# Antibody variants against the transcriptional antiterminator Rof

An arginine sits in a loop of Rof, a transcriptional antiterminator from Xanthomonadaceae, as the lone positive charge in a run of aspartates and glutamates. This loop and the neighboring strands form the site for the antibody Fv examined here. All structures and outcomes described are computational predictions, and none comes from an experiment.

Target sequence: MRTEHEYRPISCDFHDLLEASATQRRTAQFEVRDADGELRTLSARITDIQTRDDGEYALLDRDEEVRLDRIVSIDGARQSDYPD

Starting Fv: VH: QVQLVESGGGVVRPGRSLRLSCAASGFTVSEYVMNWVRQAPGKGLEWVAYIRINGNSKYYRDSVKGRFTISRDDSKNTLYLQMNSLRTEDTAVYYCARQLRQLFFTPPSDNDSAVWGLGTTVTVSS VL: DIVMTQSPLSLSVTPGEPASISCRSSQSLEDSQGNNYLDWYLQKPGHSPQLLIYLASNRASGVPDRFSGSGSGTEYTLKISRVEAEDVGVYYCMQSVDDTYTFGQGTKLEIK

The two are predicted to dock like this:
Amino acid sequence: MRTEHEYRPISCDFHDLLEASATQRRTAQFEVRDADGELRTLSARITDIQTRDDGEYALLDRDEEVRLDRIVSIDGARQSDYPD
Amino acid sequence: QVQLVESGGGVVRPGRSLRLSCAASGFTVSEYVMNWVRQAPGKGLEWVAYIRINGNSKYYRDSVKGRFTISRDDSKNTLYLQMNSLRTEDTAVYYCARQLRQLFFTPPSDNDSAVWGLGTTVTVSS
Amino acid sequence: DIVMTQSPLSLSVTPGEPASISCRSSQSLEDSQGNNYLDWYLQKPGHSPQLLIYLASNRASGVPDRFSGSGSGTEYTLKISRVEAEDVGVYYCMQSVDDTYTFGQGTKLEIK
């Protein structure tokens, strides 16, 4: 049985990168870590970034979502390269 | 406490209009895909319409397209179904439903769960 | 519209025994990411529907682990490993891959 960890805010600089992608309205290539720790790839366009009580989420074309702290990279830019 | 409460049902003659309301509490309506689903007496479930989170994109089953309009009022946190040119085959219990949030690669929490109201009854008869 | 066909339409089960309900779609419910947009709902007598399974195989919050979903493409199955009295009701599959959603006709589950 797996417990989802609490949301950990991403760095402001990586957040700005995601915001820029959303503003450009272009399809981007994402690497995302799934609940099992496996790296998955996703080709998607961010349409909005929403802040909720339990975290921040990228809203995609079909109103599907990815929590921002699960995003490993966007178009090759890695979250780990944007420290607070 | 997450809750959906429908209202506005009633008995009307064919050709008349009704507006259904769905008051939401415990969550923000505009952050979710919201649906109307109906069930005629003794029959199965039938999807009617939904409204997307982004841009107010709205989708309808063919049999109600042009007659029904789904909308929401963010200031009142309320979903609506405007039903015009009602027909006897529109007779049903109408449910308001919050759609499960589809999170890629993250198990949904209570804030992501599907929620249904208790329904409001619409009867269209001559 | 994508047509959803359930079988059986009615099922009578001895308590403690397994049950299986199938759902077939007229088109694939799979997207390019490999997700299968097939949900299962239960409507207990006198109640609103409740979500049991989403994306073919994921249990919704609070759903007992005796419920499981499987399948891909156009063929999907809901299984109940040990039917309990509280499982009585009508089960519906629904597709959400298309712009317009469609339900199956429903499968009524009764206790023998």
């Amino acid at each position: 049985m797996r417990t989802e960890h609490e949301y950990r805010p991403i760095s402001c600089d990586f957040h700005d990168l995601l915001e820029a992608s959303a503003t450009q309205r272009r399809t981007a290539q994402f690497e995302v870590r799934d609940a099992d720790g496996e790296l998955r790839t996703l080709s998607a366009r961010i349409t909005d970034i929403q802040t909720r009580d339990d975290g921040e989420y990228a809203l995609l074309d079909r109103d599907e979502e990815v929590r921002l702290d699960r995003i490993v990279s966007i178009d090759g830019a890695r979250q780990s390269d944007y420290p607070d | 406490q997450v809750q959906l409460v429908e209202s506005g049902g009633g008995v009307v003659r064919p050709g008349r209009s009704l507006r259904l309301s769905c008051a939401a509490s415990g969550f923000t309506v505009s952050e979710y895909v919201m649906n109307w689903v109906r069930q005629a007496p003794g029959k199965g479930l039938e999807w009617v319409a939904y409204i997307r989170i982004n841009g107010n994109s709205k989708y309808y089953r063919d049999s109600v397209k042009g007659r029904f309009t789904i909308s929401r009022d963010d200031s009142k946190n309320t979903l609506y179904l405007q039903m015009n040119s009602l027909r006897t085959e529109d007779t049903a219990v109408y449910y308001c439903a919050r759609q499960l949030r589809q999170l890629f690669f993250t198990p949904p929490s209570d804030n992501d769960s599907a929620v249904w109201g208790l329904g409001t009854t619409v009867t269209v008869s001559s | 519209d994508i047509v959803m066909t359930q079988s059986p339409l009615s099922l009578s089960v001895t308590p403690g025994e397994p049950a299986s309900i199938s759902c077939r779609s007229s088109q694939s419910l799979e997207d390019s990411q490999g997700n299968n947009y097939l949900d299962w709902y239960l409507q207990k007598p006198g109640h609103s529907p409740q979500l049991l399974i989403y994306l073919a195989s994921n249990r919704a919050s609070g759903v007992p682990d005796r419920f499981s979903g499987s399948g891909s493409g156009t063929e999907y199955t809901l299984k109940i490993s040990r039917v309990e009295a509280e499982d009585v009701g009508v089960y519906y599959c629904m597709q959400s891959v298309d712009d317009t959603y469609t339900f199956g006709q429903g499968t009524k589950l009764e206790i023998k």

Residues are numbered sequentially along each chain, without an antibody numbering scheme. Each design is made from, and compared with, the reference: the best design so far, initially the starting Fv.

## Light-chain Asp31Tyr

Light-chain Asp31Tyr, in CDR-L1, is predicted to stabilize the complex greatly. The aspartate holds a negative charge close to target Glu64, whereas the neutral tyrosine rests against target Arg62, the loop arginine. Relief of charge repulsion is a likely reason for the gain, possibly helped by the new packing. This design becomes the reference.

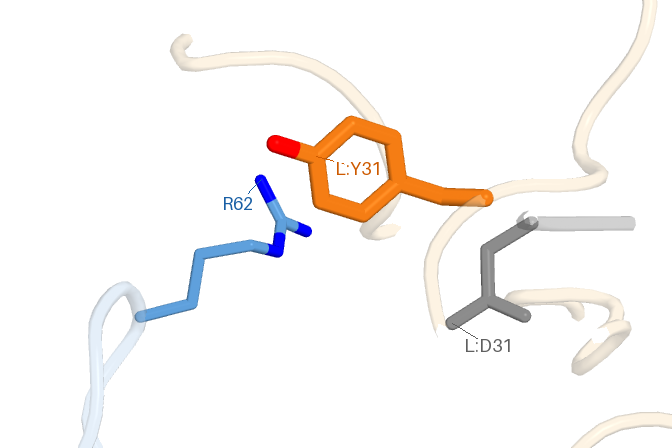
Light-chain Asp31Tyr beside target Arg62, with the old side chain in gray, the new one in orange and the target in blue. In every panel, a dashed line is a polar contact in that particular model; the discussion ignores those that don't recur across predictions.

## Heavy-chain Phe104Tyr

Heavy-chain Phe104Tyr, in CDR-H3, is expected to reduce affinity. Both rings lie against target Leu42, Leu60, Glu64 and Val66, and both residues form a backbone hydrogen bond with target Glu65. Tyrosine adds a hydrogen bond to target Glu64, but this may not repay the cost of fitting a hydroxyl into largely nonpolar surroundings. The reference keeps phenylalanine.

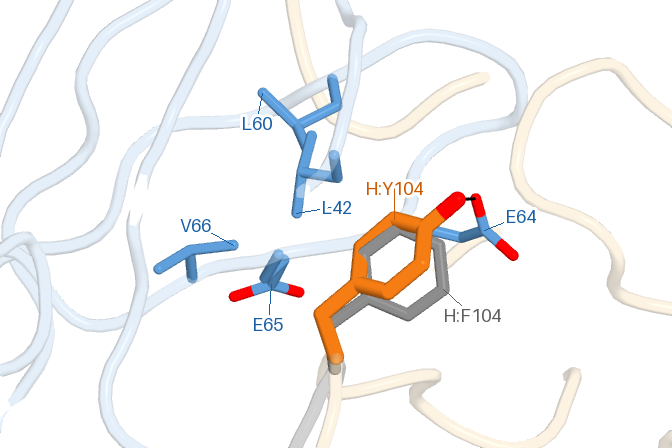
Heavy-chain Phe104Tyr among target Leu42, Leu60, Glu64, Glu65 and Val66.

## Heavy-chain Gln102Ala

The CDR-H3 edit heavy-chain Gln102Ala is predicted to diminish binding. Alanine retains the glutamine's contact with target Glu64 and its backbone pairing with target Glu65, so the local contacts do not explain the loss. Farther along the loop, heavy-chain Thr106 loses its hydrogen bond to target Arg70, which may reflect a shift in how CDR-H3 sits. The edit is set aside.

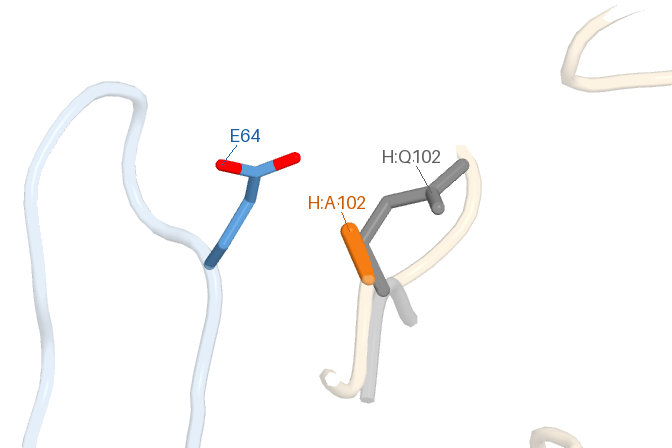
Heavy-chain Gln102Ala next to target Glu64.

## Heavy-chain Arg101Gln

Heavy-chain Arg101Gln is predicted to destabilize the complex severely. This CDR-H3 arginine forms a salt bridge with target Glu65 and lies against target Tyr57 and Arg52, despite sharing the latter's charge. With glutamine, the model yields no reliable binding arrangement, so new contacts cannot be described. A reasonable inference is that the salt bridge anchors the loop and a shorter, neutral side chain cannot replace it. The arginine stays.

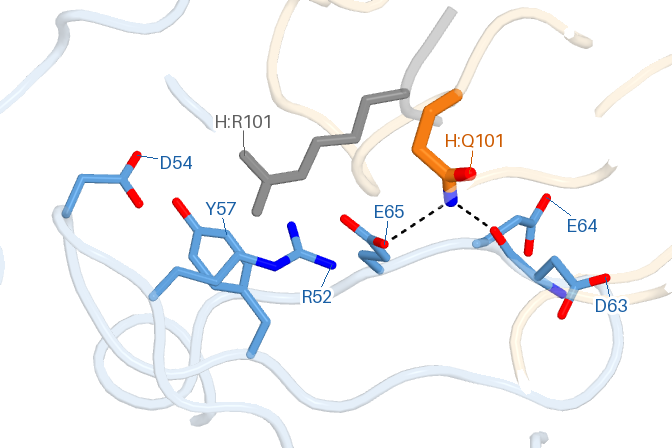
Heavy-chain Arg101Gln with nearby target residues, including Arg52, Tyr57 and Glu65.

## Heavy-chain Val33Ala

Heavy-chain Val33Ala, in CDR-H1, leaves predicted binding about the same. Valine rests against target Asp63, while the smaller alanine only grazes it. This contact between a nonpolar side chain and an acidic residue appears to contribute little. The reference is unchanged.

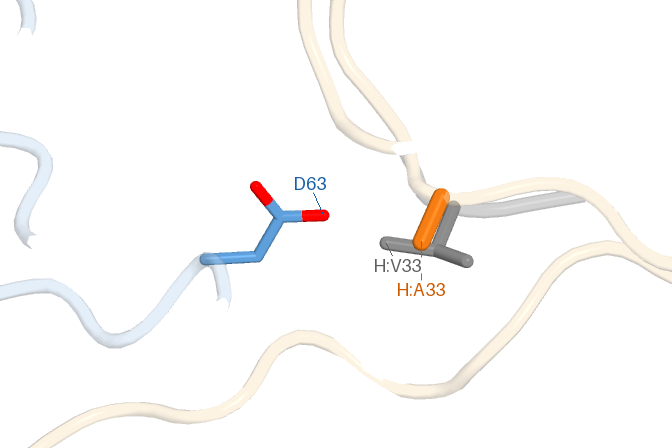
Heavy-chain Val33Ala beside target Asp63.

## Heavy-chain Gln102Arg/Thr106Val

Together, heavy-chain Gln102Arg/Thr106Val are expected to enhance affinity. The new arginine preserves the contact with target Glu64 and the backbone pairing with target Glu65, and adds a hydrogen bond to the backbone of target Arg62. The valine replaces the threonine's hydrogen bond to target Arg70 with packing against that residue.

A long, positive side chain plausibly suits this acidic stretch of the target, but neither edit is tested alone, so the credit cannot be divided. Both are carried into the new reference.

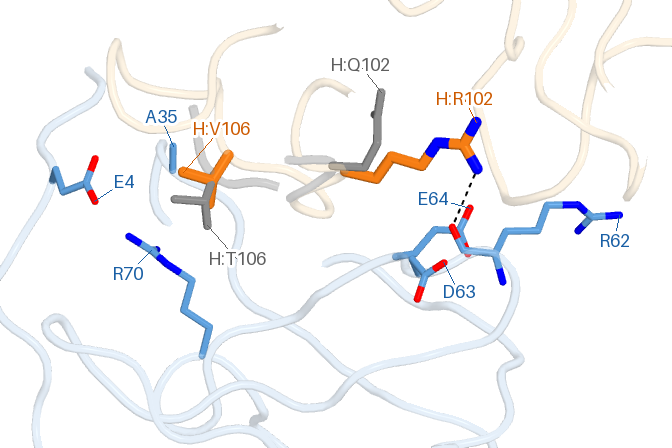
Heavy-chain Gln102Arg/Thr106Val with target residues including Arg62, Asp63, Glu64 and Arg70.

## Heavy-chain Arg101Gly

Heavy-chain Arg101Gly is predicted to diminish binding sharply. The salt bridge to target Glu65 and the packing against target Arg52 disappear, and glycine makes no lasting contact in their place. Glycine may also loosen the loop, but since glutamine fares badly too, loss of the long, charged side chain is the simpler explanation. The edit is not kept.

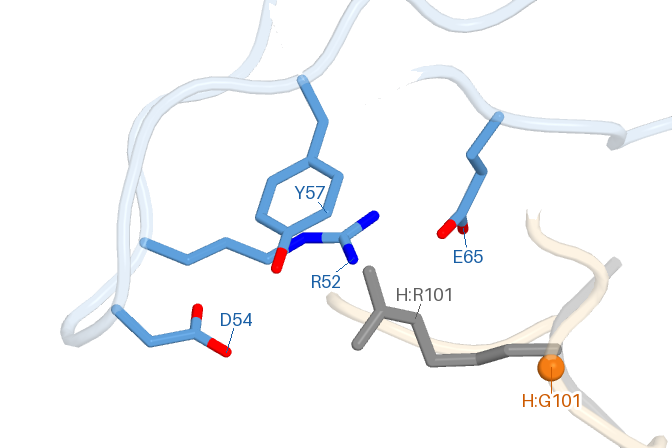
Heavy-chain Arg101Gly near target Arg52, Asp54, Tyr57 and Glu65.

## Heavy-chain Phe105Ile/light-chain Tyr37Phe

The pair heavy-chain Phe105Ile/light-chain Tyr37Phe is expected to reduce affinity greatly. In CDR-H3, the phenylalanine spans target Val32, Asp34, Arg40 and Leu42 and makes a backbone hydrogen bond with target Ala35. Isoleucine keeps only the contact with target Asp34. In CDR-L1, removing the tyrosine hydroxyl removes its hydrogen bond to target Glu64, although the ring still lies against that residue and now meets target Arg62.

A shorter, branched side chain may cover the target less well than a ring, and the missing hydroxyl may matter too. Either edit or both could be responsible, and neither is retained.

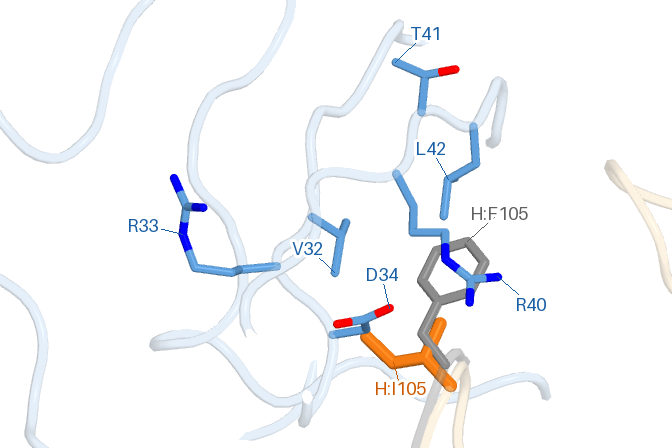
Heavy-chain Phe105Ile with target residues including Val32, Asp34, Arg40 and Leu42.

## Heavy-chain Arg101Gly/light-chain Tyr37Phe

Heavy-chain Arg101Gly/light-chain Tyr37Phe is predicted to destabilize the complex strongly. The edits remove the groups that bond to target Glu65 and Glu64, respectively, and the resulting structure is too uncertain to assign contacts. Because the glycine edit causes a large loss by itself, this design says little about the tyrosine hydroxyl. The reference stands.

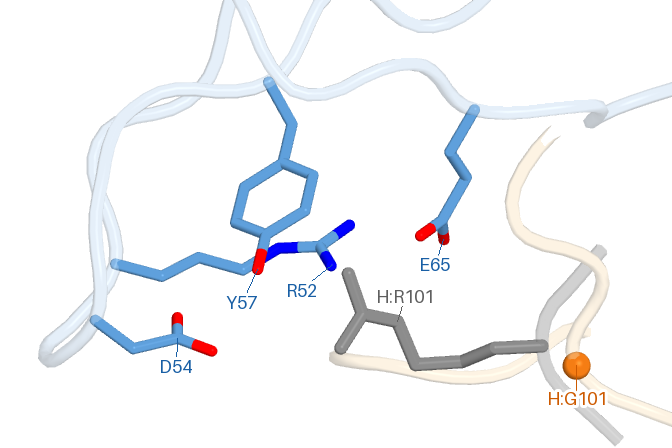
Heavy-chain Arg101Gly, one edit of the pair, with target Arg52, Asp54, Tyr57 and Glu65.

## Heavy-chain Phe104Leu

Heavy-chain Phe104Leu is predicted to boost binding. Leucine gives up the ring's contact with target Leu60 but still meets target Leu42, Glu64 and Val66 and pairs with the backbone of target Glu65. Elsewhere, heavy-chain Glu31 settles against target Arg52, and heavy-chain Arg102 against target Asp63.

Leucine outranks phenylalanine, which earlier outranks tyrosine. That order suggests that a compact, nonpolar side chain lets the loop seat more comfortably, even though it reaches less of the patch. This design becomes the reference.

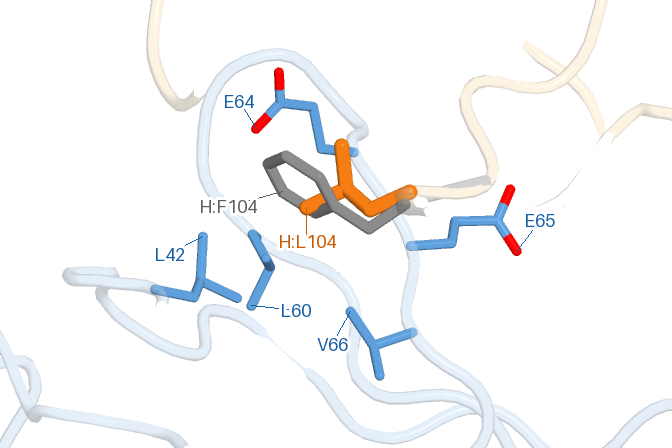
Heavy-chain Phe104Leu among target Leu42, Leu60, Glu64, Glu65 and Val66.

## Light-chain Val97Gln

With light-chain Val97Gln, in CDR-L3, expected affinity is essentially unchanged. Both residues hydrogen-bond to target Arg62 through their own backbone, which probably explains the indifference to the side chain. A salt bridge appears between heavy-chain Glu31 and target Arg52 without evident benefit. The reference keeps valine.

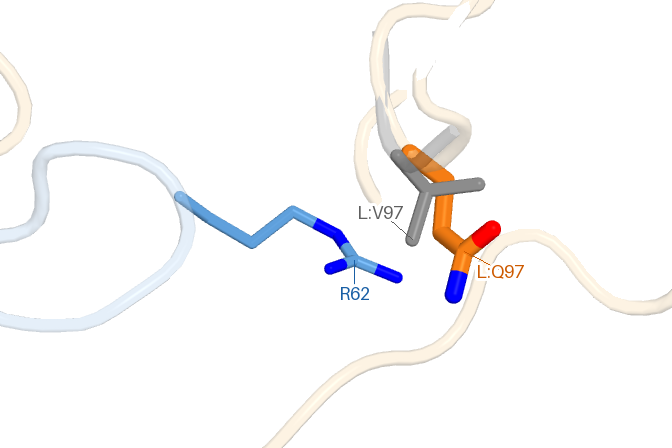
Light-chain Val97Gln beside target Arg62.

## Heavy-chain Asn111Val/light-chain Tyr31Thr

Heavy-chain Asn111Val/light-chain Tyr31Thr is predicted to leave the complex about as stable as before. Heavy-chain position 111, in CDR-H3, has no persistent target contact with either residue. The light-chain threonine still touches target Arg62 but lacks the contact with target Glu64 that tyrosine makes in the reference.

Unless the two edits offset each other, light-chain position 31 does not need an aromatic ring. This supports the view that the earlier gain there comes mainly from removing a negative charge. Neither edit is carried forward.

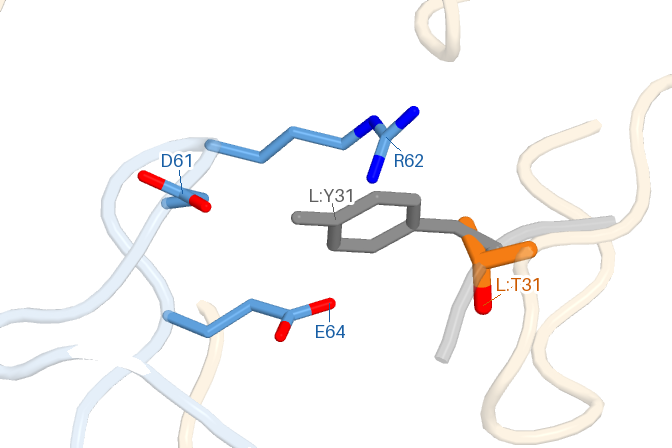
Light-chain Tyr31Thr near target Asp61, Arg62 and Glu64.

## Heavy-chain Phe105Glu

Heavy-chain Phe105Glu is expected to reduce affinity. Glutamate maintains the contacts with target Val32 and Asp34 and the backbone bond with target Ala35. However, it loses the packing against target Arg40 and brings a negative charge close to target Asp34. Repulsion and the loss of a broad nonpolar surface probably both contribute. Phenylalanine remains in the reference.

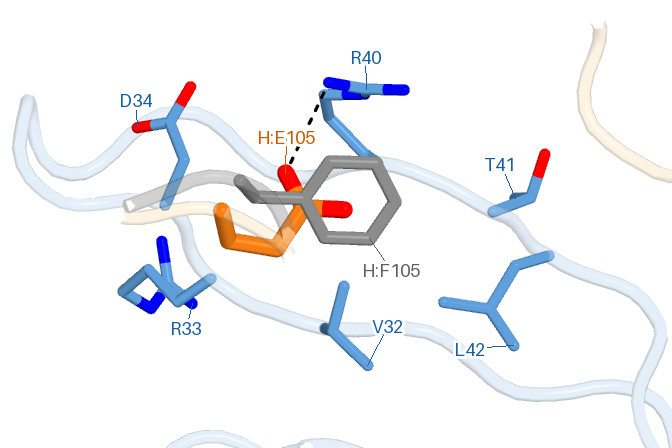
Heavy-chain Phe105Glu with target residues including Val32, Asp34 and Arg40.

## Light-chain Ser32Gln

Light-chain Ser32Gln has little effect on predicted binding. The CDR-L1 serine hydrogen-bonds to target Glu64, whereas glutamine merely brushes target Ser43. The bond seems dispensable, perhaps because light-chain Tyr37 also bonds to that glutamate. The edit is not adopted.

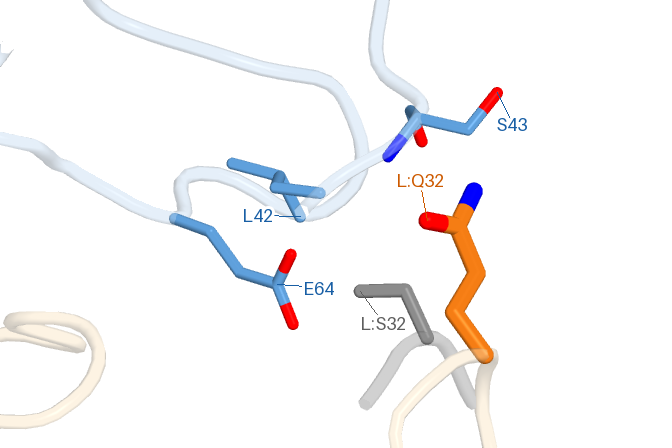
Light-chain Ser32Gln near target Leu42, Ser43 and Glu64.

## Heavy-chain Arg52Ser/light-chain Gln33Asn

For heavy-chain Arg52Ser/light-chain Gln33Asn, affinity is expected to stay about level. In CDR-H2, serine gives up the arginine's salt bridge with target Asp63 and scarcely reaches that residue, but heavy-chain Tyr50 and the backbone of heavy-chain Ile53 gain hydrogen bonds to it. In CDR-L1, the glutamine's contacts with target Thr41 and Leu42 give way to a hydrogen bond from asparagine to target Glu64. The new contacts may compensate for the old, though the separate effects are unknown. The reference is retained.

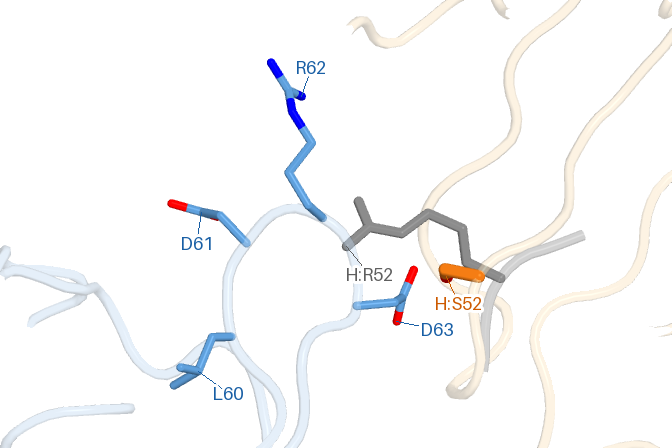
Heavy-chain Arg52Ser beside target Leu60, Asp61, Arg62 and Asp63.

## Light-chain Asp99Gln

Light-chain Asp99Gln, in CDR-L3, is predicted neither to boost nor to diminish binding appreciably. The aspartate makes only glancing contact with target Arg62, and glutamine has no regular partner. The charge probably lies too near the edge of the interface to matter, and the reference keeps it.

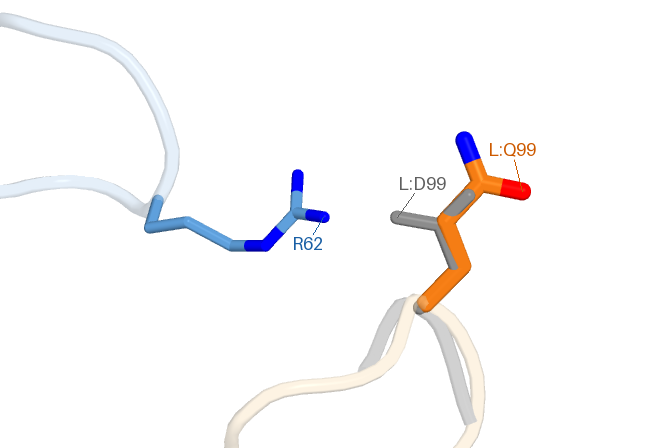
Light-chain Asp99Gln near target Arg62.

## Heavy-chain Tyr32Phe/Val33Pro

The CDR-H1 edits heavy-chain Tyr32Phe/Val33Pro leave the predicted stability of the complex much the same. Phenylalanine loses the tyrosine's faint contact with target Arg52, and proline rests against target Asp63 as valine does. Heavy-chain Ile53 gains contacts with target Asp63 while heavy-chain Arg52 loses its salt bridge there, again suggesting that this bridge is replaceable. Neither edit is kept.

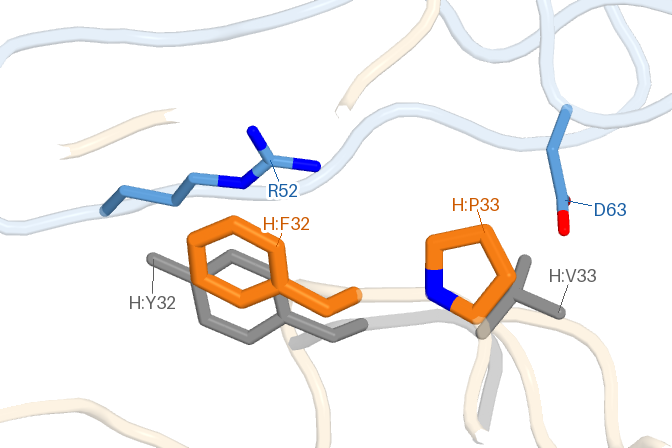
Heavy-chain Tyr32Phe/Val33Pro with target Arg52 and Asp63.

## The final design

The best design combines light-chain Asp31Tyr with heavy-chain Gln102Arg/Phe104Leu/Thr106Val. Together these edits are predicted to stabilize the complex greatly relative to the starting Fv, and the interface is modelled with confidence.

Final sequence: VH: QVQLVESGGGVVRPGRSLRLSCAASGFTVSEYVMNWVRQAPGKGLEWVAYIRINGNSKYYRDSVKGRFTISRDDSKNTLYLQMNSLRTEDTAVYYCARQLRRLLFVPPSDNDSAVWGLGTTVTVSS VL: DIVMTQSPLSLSVTPGEPASISCRSSQSLEYSQGNNYLDWYLQKPGHSPQLLIYLASNRASGVPDRFSGSGSGTEYTLKISRVEAEDVGVYYCMQSVDDTYTFGQGTKLEIK

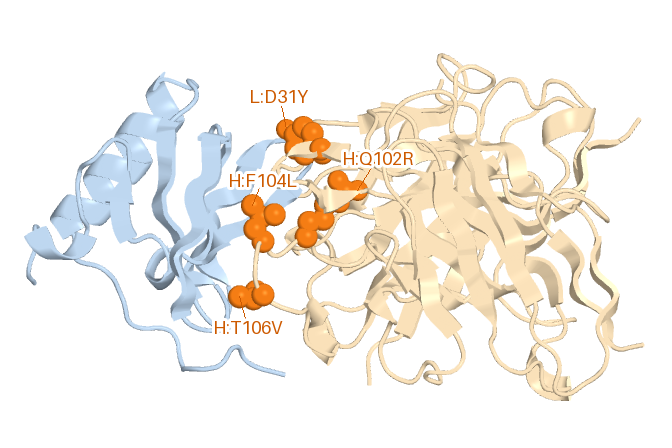
The whole final complex, with the target in pale blue, the Fv in pale orange and side chains that differ from the start as orange spheres.

## What Rof wants from a binder

The predictions favor an interface carried by CDR-H3, whose backbone pairs with target Glu65 and Ala35. Heavy-chain position 101 is best left as arginine, bridging to target Glu65, since glutamine and glycine both bring large predicted losses. Heavy-chain position 104 favors a compact hydrophobe, leucine, against target Leu42 and Val66, while heavy-chain position 105 favors phenylalanine across target Val32, Asp34 and Arg40. Heavy-chain Arg102 and Val106 are supported as a pair.

Light-chain position 31 favors a neutral residue that can lie against target Arg62. Keeping light-chain Tyr37 is prudent, although its own contribution is not isolated. The substitutions tried at heavy-chain positions 32, 33, 52 and 111 and light-chain positions 32, 33, 97 and 99, some only in pairs, make little predicted difference.

The predictions argue against tyrosine at heavy-chain position 104 and against acidic side chains near target Glu64 or Asp34. Although target arginines lie beside both of those residues, the neighboring carboxylates appear to make a negative charge on the binder unfavorable there.